Scientist: A target phenylalanine sits ringed by side chains of this 63-residue minibinder. The target is an Activator of Hsp90 ATPase homologue 1/2-like C-terminal domain-containing protein from Pseudomonadota.

Target: MEKLFETWSLDREIVLVKVLKHPRHKVFAAWMDPEALAQWYGPAGLSIENQEADIREGGEWRFDMVGVFEGQKQRFPNLMRFLKVVPNELIVVDYGTPDPNDPERFYMTITFDEQSDGKTVLTMRQLHPSRERRQVVVGFGAVEYGLQTLDGLATWLDG

Starting binder: SPEEYLKNPENRAYMKKIVAEAKAAAIKKNGTDEPSAVFQQLHKKSITAVPFLIEAYKLLEAE

Structure prediction before any mutation:
């Protein structure tokens, strides 16, 4: 388990940082509550519907991303596996489709660092399975979609 | 943007390959390559970029 994080590699990573105007216990709690996640997580234009949620170390979050495409409602199943959870400090997930043979799964590491004045620096690190895969997803707008997700978190916390 | 992405010849070739694979997988799994079946296969190519992939697919299909 601990050695999973020793495989971080700059050529396989996307790292996103956001400063949030909220204390880290509130920011962390937004990741641990399935009803909160369903309201804020994901790229703009898609909504989240929970299927099964056991948000804890060793647990899973199964959810659909839902949107309208060609006038028809579409559901895209997603699975996050919570590999490590350190309260208010660290979350590590393995994220992909529910397909057990999904070769495109990636690690997502979220850290929460308290700033003076009650703000939080949130860092989201995505470790993709290869340099080539990282370049592919960057080309598909992975940075933009990740930033949209963090903007959604900020909006939800503010409101 | 998908439009800008597809201007690069290597990106275009890669996207055509992904779309062809998604259509073939849709036919194998569902017996059809109707758009909704293709969209599900595109999701398997990148779970976070579904809107991008769907728009790129639509641009290629309109050619």
């Amino acid at each position: 388990m601990e050695k999973l994080f020793e495989t971080w590699s700059l050529d396989r990573e996307i790292v996103l940082v956001k400063v949030l105007k909220h204390p880290r216990h509130k920011v962390f709690a937004a990741w641990m509550d399935p009803e909160a996640l369903a309201q804020w997580y994901g790229p703009a234009g898609l909504s989240i519907e929970n299927q099964e949620a056991d948000i804890r170390e060793g647990g899973e979050w199964r959810f659909d991303m839902v949107g309208v495409f060609e006038g028809q409602k579409q559901r895209f199943p997603n699975l996050m596996r919570f590999l490590k959870v350190v309260p208010n400090e660290l979350i590590v997930v393995d994220y992909g489709t529910p397909d057990p043979n999904d070769p495109e799964r990636f690690y997502m590491t979220i850290t929460f660092d308290e700033q003076s004045d009650g703000k939080t620096v949130l860092t989201m690190r995505q470790l993709h399975p290869s340099r080539e895969r990282r370049q592919v997803v960057v080309g598909f707008g992975a940075v933009e979609y990740g930033l949209q997700t963090l903007d959604g978190l900020a909006t939800w916390l503010d409101g | 943007s998908p439009e800008e992405y597809l201007k690069n010849p290597e990106n275009r070739a890669y996207m055509k390959k992904i779309v062809a694979e998604a259509k073939a997988a849709a036919i194998k799994k569902n017996g059809t390559d109707e758009p909704s079946a293709v969209f599900q296969q595109l999701h398997k190519k990148s779970i976070t970029a579904v809107p991008f992939l769907i728009e790129a697919y639509k641009l290629l299909e309109a050619e």

Colleague: That is Phe140. Structures and binding changes here are computed predictions, not laboratory measurements. Edited residues are the binder's, their contacts are the target's, and the parent is the best design so far.

Scientist: Lys45's backbone hydrogen-bonds to Arg133, and Pro51 touches Leu46 and Tyr145. How does binding shift with Lys45Tyr and Pro51Val?

Colleague: Upward, in the prediction, so both carry forward. Tyr45 keeps the backbone bond, Val51 trades Tyr145 for Phe69, and binder Gln40 gains a hydrogen bond to Gln74. Valine may suit that greasy patch, though neither edit is isolated.

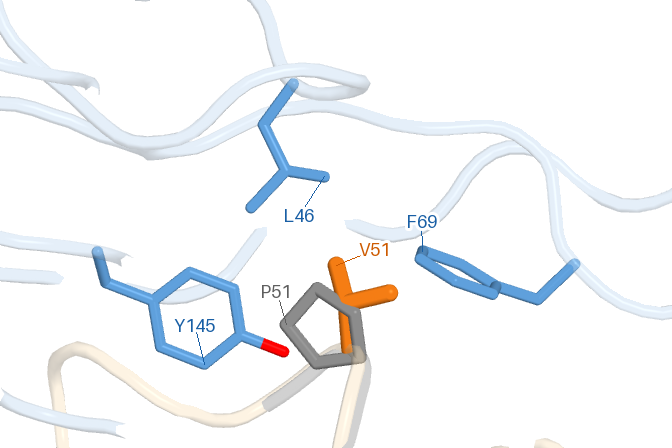
Pro51Val, old side chain gray and new orange, with target Leu46, Phe69 and Tyr145 in blue. Here and below, any dashes link polar atoms that lie close in one sampled model; a bond that most other predictions lack is treated as absent in the text.

Scientist: Phe39 lies against Phe69, Glu70, Gln74 and Phe76, and Val50 against Phe76. Do Phe39Trp and Val50Leu make the binder less sticky?

Colleague: No, about equally sticky as modelled, so the parent stays. Trp39 keeps its partners and Leu50 adds Met65, perhaps offset by binder Lys58 losing its salt bridge to Glu70.

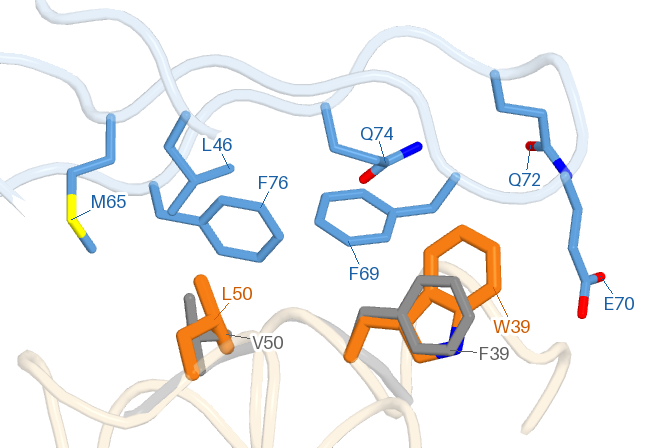
Phe39Trp and Val50Leu with target Met65, Phe69, Glu70 and Phe76.

Scientist: Tyr14 in helix 2 covers Val136 and Phe140, and Leu53 in helix 4 meets Phe140. Which binds tighter, the parent or Tyr14Arg with Leu53Met?

Colleague: The parent is predicted to. Met53 still meets Phe140, but Arg14 only grazes Val136. A charged chain probably covers this nonpolar surface poorly.

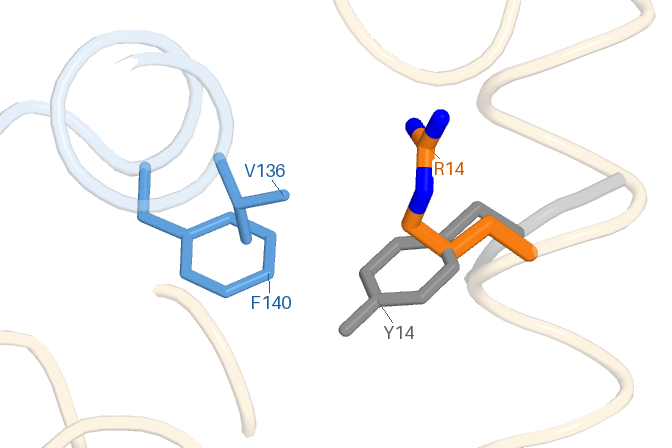
Tyr14Arg with target Val136 and Phe140.

Scientist: Loop residue Thr48 brushes Pro43, Tyr95, Phe106 and Tyr145, while Phe52 presses against Phe140 and Tyr145. Your verdict on Thr48Val with Phe52Val?

Colleague: A large predicted hindrance. No reliable pose emerges, possibly because valine cannot span the rings Phe52 bridges.

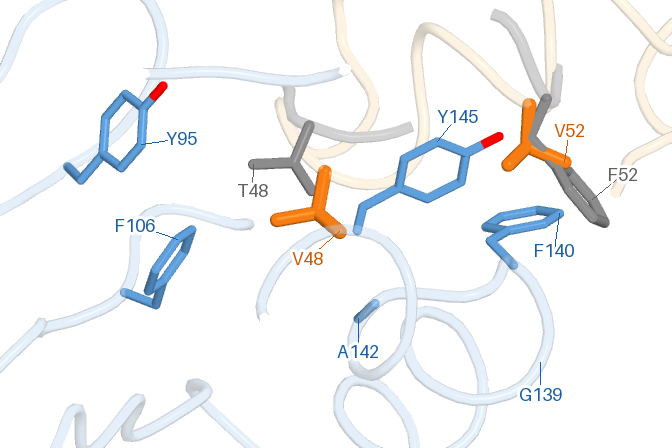
Thr48Val and Phe52Val with target Tyr95, Phe140 and Tyr145.

Scientist: Tyr5 rests on Gly139 and Phe140, and Ile47 on Tyr95, Gly96, Thr97 and Phe106. How do Tyr5Phe and Ile47Leu shift binding?

Colleague: Predicted binding shifts downward. Both keep their partners, while binder Met15 leaves Phe140 and binder Lys44 gains a salt bridge to Asp99. These contacts offer no clear explanation.

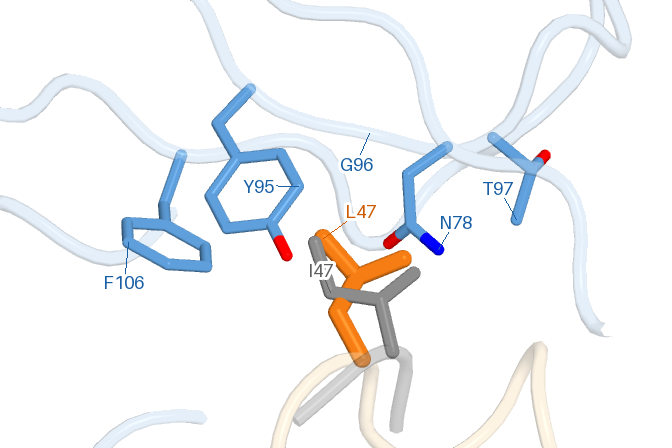
Ile47Leu with target Tyr95, Gly96, Thr97 and Phe106.

Scientist: His43 touches Phe76 and bonds to Pro77's backbone, Thr48 makes only glancing contacts, and Ala49 meets Phe140 and Tyr145. Is the binder less sticky with His43Ala, Thr48Ile and Ala49Ser?

Colleague: No, it is predicted stickier and becomes the parent. Ala43 keeps Phe76, Ile48 settles against Tyr95 and Phe106, and Ser49 hydrogen-bonds to Phe140's backbone. Binder Ile47 moves toward Met65 and Asn78. Isoleucine plausibly suits those rings better than polar threonine, but the edits share the credit.

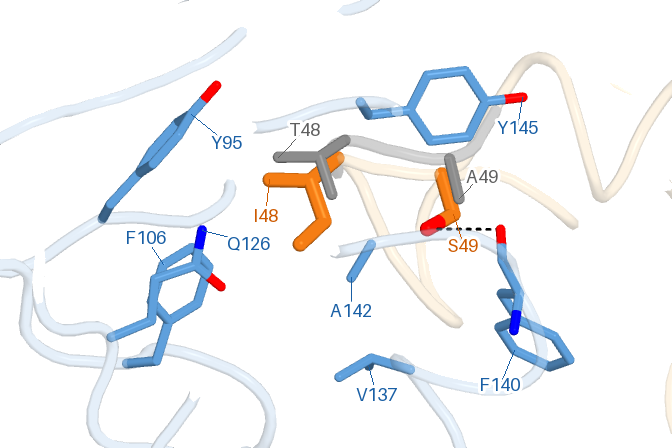
Thr48Ile and Ala49Ser with target Tyr95, Phe106 and Phe140.

Scientist: Ser46 skims Arg133, Val137 and Phe140; Ile47 touches Met65, Asn78 and Gly96; Phe52 bridges Phe140 and Tyr145. Which binds tighter, the parent or a variant with Ser46Lys, Ile47Val and Phe52His?

Colleague: The parent, by a wide computed margin. The variant cannot be placed confidently, perhaps because valine and histidine offer less nonpolar surface.

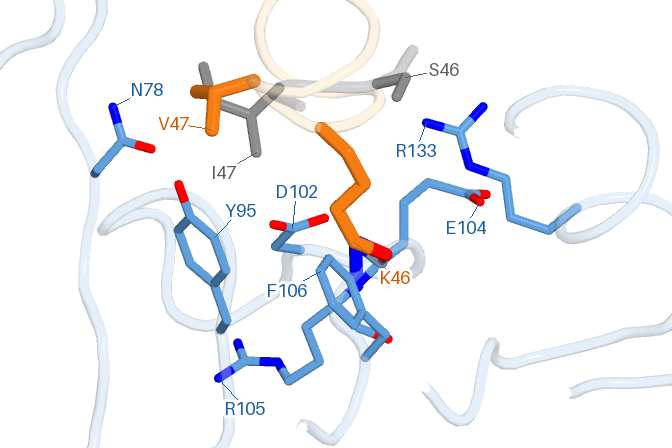
Ile47Val and Ser46Lys with target Asn78, Tyr95 and Arg133.

Scientist: Met15 and Leu53 both lean on Phe140. Are Met15Lys and Leu53Val a help, a hindrance or neither?

Colleague: A major hindrance to predicted binding, leaving no trustworthy pose. Adding charge and shortening a side chain likely spoil the ring's oily enclosure.

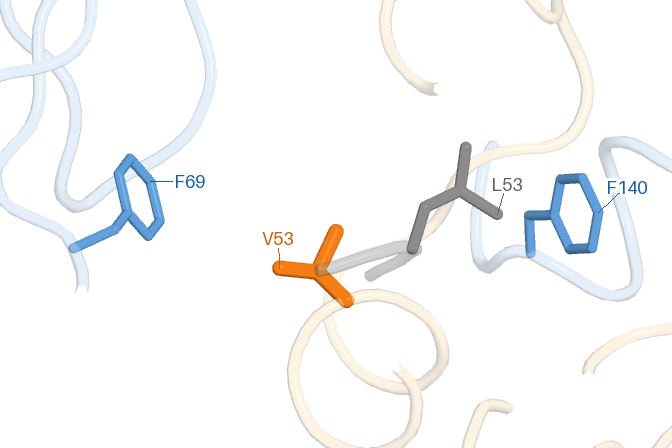
Leu53Val, laid onto the parent's pose, with target Phe69 and Phe140.

Scientist: Phe39 still contacts Phe69, Glu70, Gln74 and Phe76, and Ile47 contacts Met65, Asn78 and Gly96. Where does binding go with Phe39Ile and Ile47Asp?

Colleague: Sharply downward, as modelled. Ile39 loses Phe69 and Glu70, while Asp47 loses Met65 and bonds to Thr97's backbone. That bond probably cannot repay the lost packing and the cost of sheltering a charge.

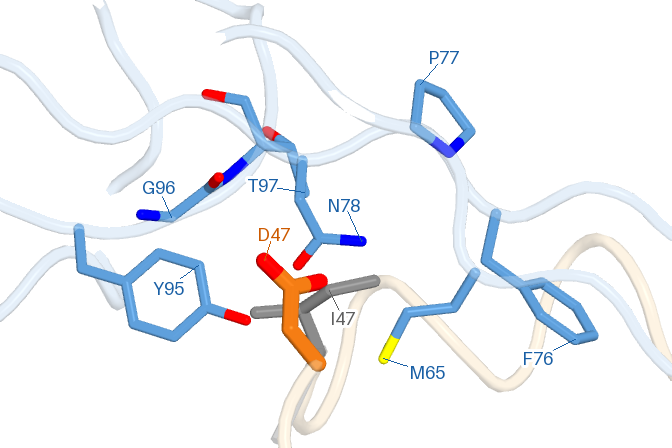
Ile47Asp with target Met65, Asn78 and Thr97.

Scientist: Met15 touches Phe140, and Ile48 touches Tyr95 and Phe106. Do Met15Trp and Ile48Tyr reduce stickiness?

Colleague: Yes, predicted stickiness falls greatly. Yet Trp15 keeps Phe140, and Tyr48 reaches Tyr41 and hydrogen-bonds to Thr149 and Tyr145's backbone. The contacts don't explain it, though the larger rings may crowd the fit.

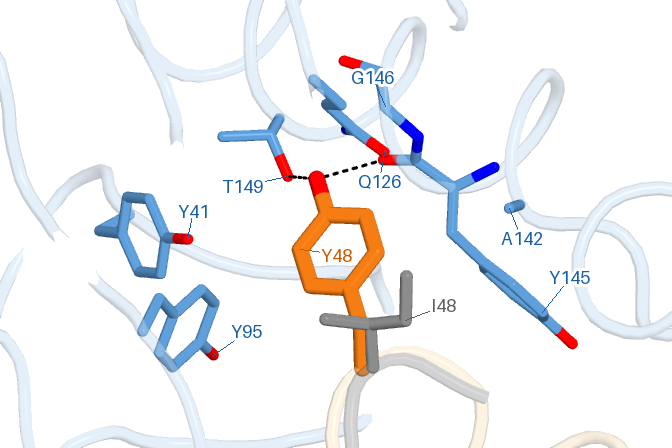
Ile48Tyr with target Tyr41, Tyr95, Tyr145 and Thr149.

Scientist: In helix 3, Ser36 hardly reaches Gln72 and Gln74, while Phe39 spans Phe69, Glu70, Gln74 and Phe76. Which holds tighter, Ser36Asn with Phe39Tyr or the parent?

Colleague: The variant is predicted to, and becomes the parent. Asn36 hydrogen-bonds to Phe69's backbone, and Tyr39 to Glu70 while keeping Phe69 and Phe76. Added reach and a hydroxyl seem to suit this partly polar edge, although binder Ser49 loses its bond to Phe140.

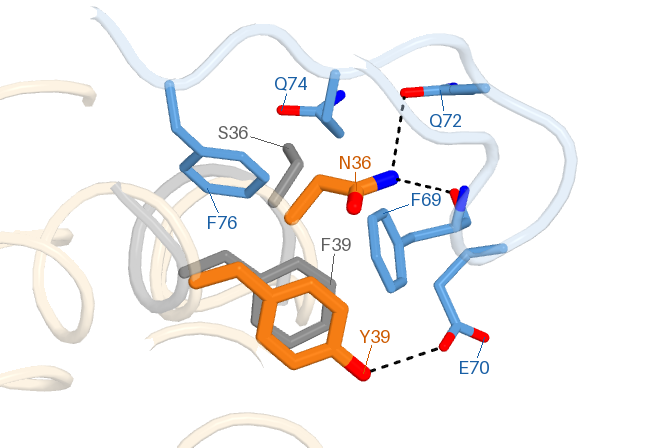
Phe39Tyr and Ser36Asn with target Phe69, Glu70, Gln74 and Phe76.

Scientist: Tyr5 in helix 1 covers Gly139 and Phe140, and Asn36 meets Phe69, Glu70 and Gln74. Do Tyr5Ile and Asn36Gln help or hinder?

Colleague: They greatly hinder modelled binding. Gln36 adds hydrogen bonds to Glu70 and Gln74, but Ile5 merely brushes Gly139. Uncovering Phe140 may outweigh those gains.

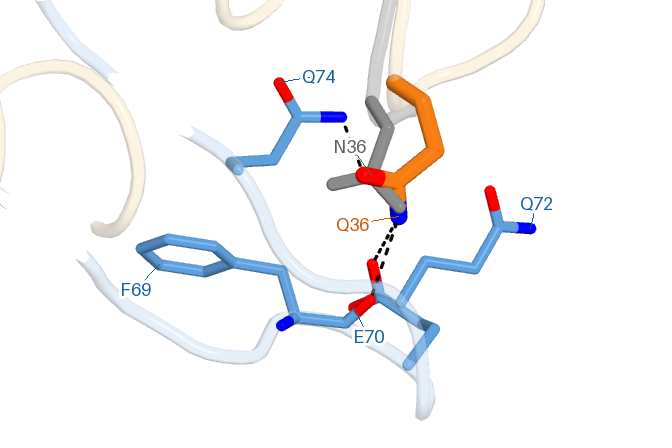
Asn36Gln with target Phe69, Glu70, Gln72 and Gln74.

Scientist: Tyr39 engages Phe69, Glu70 and Phe76, while Ser46 and Ser49 adjoin Phe140. How does binding move with Tyr39Gln, Ser46Glu and Ser49Arg?

Colleague: Steeply downward in the prediction, with no dependable pose. Losing a ring and putting charges beside Phe140 could both contribute.

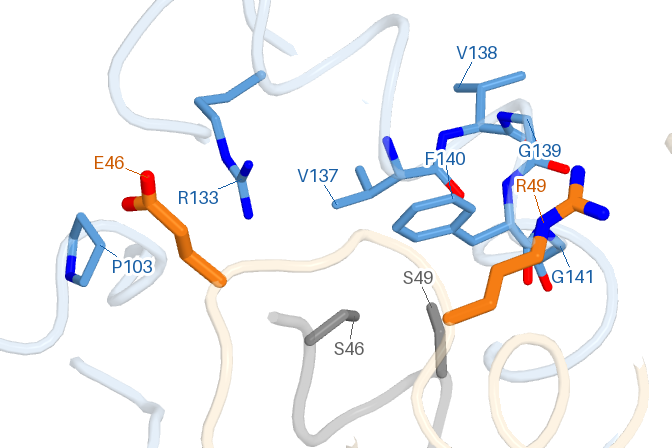
Ser46Glu and Ser49Arg, laid onto the parent's pose, with target Arg133 and Phe140.

Scientist: Ser46, Ser49 and Phe52 all contact Phe140. Do Ser46Lys, Ser49Leu and Phe52Val leave the binder less sticky?

Colleague: Yes, far less as computed, and its placement is uncertain. Every variant replacing Phe52 behaves this way, suggesting its ring matters, though it never changes alone.

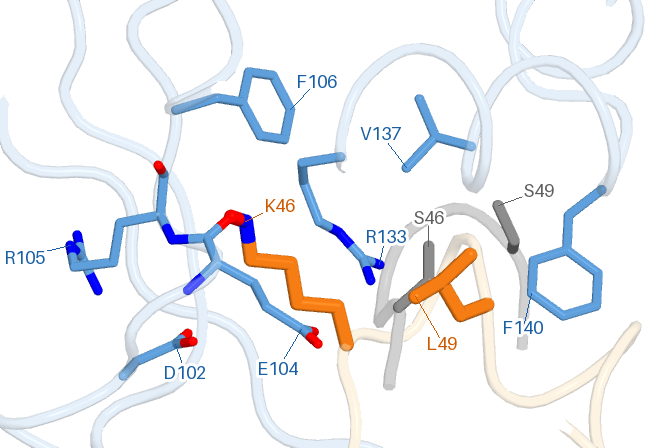
Ser46Lys and Ser49Leu with target Arg133, Val137 and Phe140.

Scientist: Tyr14 meets Val136 and, like Leu53, Phe140. Compare Tyr14Trp plus Leu53Ile with the parent: which binds tighter?

Colleague: The parent, by a large predicted margin. Both replacements keep their partners, but binder Met15 loses Phe140 and binder Asn36 loses its bond to Phe69. The altered shapes may displace other parts of the binder.

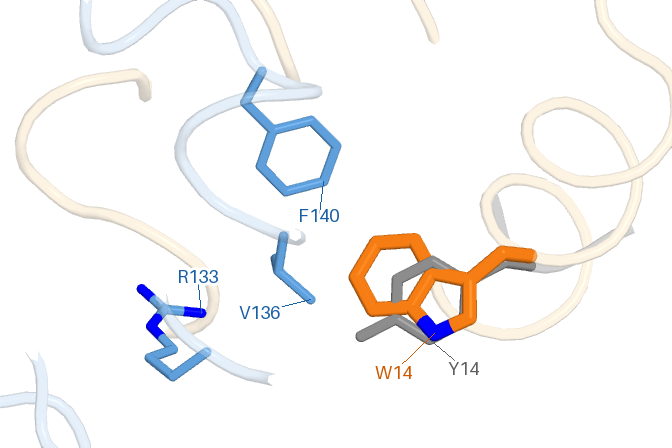
Tyr14Trp with target Arg133, Val136 and Phe140.

Scientist: Tyr5 and Ser49 touch Phe140, while Gln40 lies on Phe76 and bonds to Gln74 and Arg75's backbone. Your verdict on Tyr5Ser, Gln40Glu and Ser49Leu?

Colleague: A predicted hindrance. Leu49 adds Val137, Ala142 and Tyr145, but Ser5 trades its packing for a bond to Gly139's backbone, and Glu40 loses its hydrogen bonds. Glutamate lacks glutamine's donor group, which may explain part of the decline.

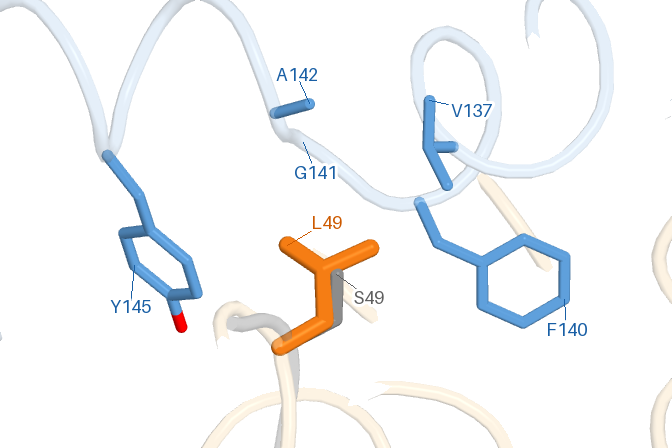
Ser49Leu with target Val137, Phe140, Ala142 and Tyr145.

Scientist: Asn36 bonds to Phe69, and Gln40 to Gln74 and Arg75. Does binding shift with Asn36Ala and Gln40Val?

Colleague: It is expected to shift downward. Both replacements make only faint contact, and losing the amides' hydrogen bonds is the likely cost.

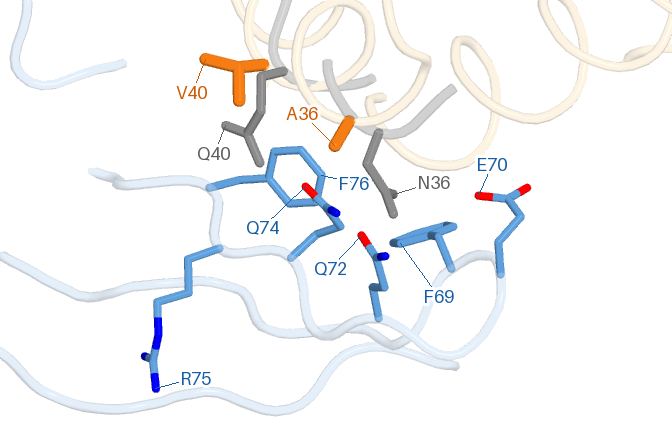
Asn36Ala and Gln40Val with target Phe69, Gln74, Arg75 and Phe76.

Scientist: Which design is best overall?

Colleague: The one carrying Ser36Asn, Phe39Tyr, His43Ala, Lys45Tyr, Thr48Ile, Ala49Ser and Pro51Val. It is predicted to bind far better than the start, with a confidently modelled interface.

Final binder: SPEEYLKNPENRAYMKKIVAEAKAAAIKKNGTDEPNAVYQQLAKYSIISVVFLIEAYKLLEAE

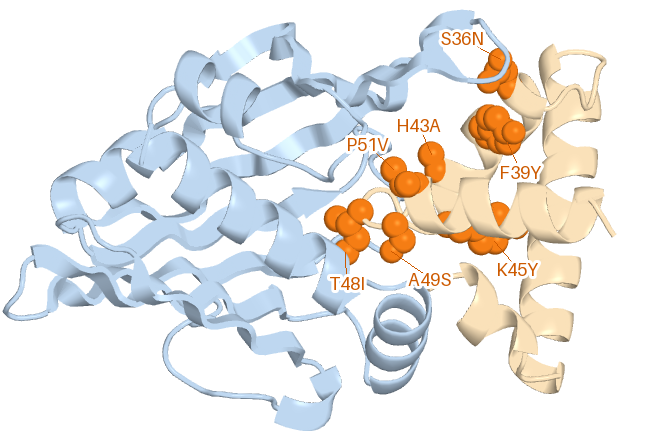
The final complex, target pale blue and binder pale orange, with side chains that differ from the start as orange spheres.

Scientist: So what does this target want?

Colleague: The edits come in groups, so individual preferences are inferences. The predictions favor enclosing target Phe140 with aromatic binder residues Tyr5, Tyr14 and Phe52 and nonpolar Met15 and Leu53. In the binder's loop, they favor small serines at 46 and 49, with Ile47 against Met65 and Ile48 against Tyr95 and Phe106.

Around target Phe69 and Phe76, they favor a ring at binder position 39, preferably tyrosine reaching Glu70, and compact nonpolar residues at 43 and 51. Amides at 36 and 40 supply hydrogen bonds to the target's backbone.

They disfavor new charges in these nonpolar patches, removing the binder's rings, and extra bulk at 14, 15 or 48. Even conservative swaps can accompany weaker predicted binding, and added contacts alone do not promise a gain.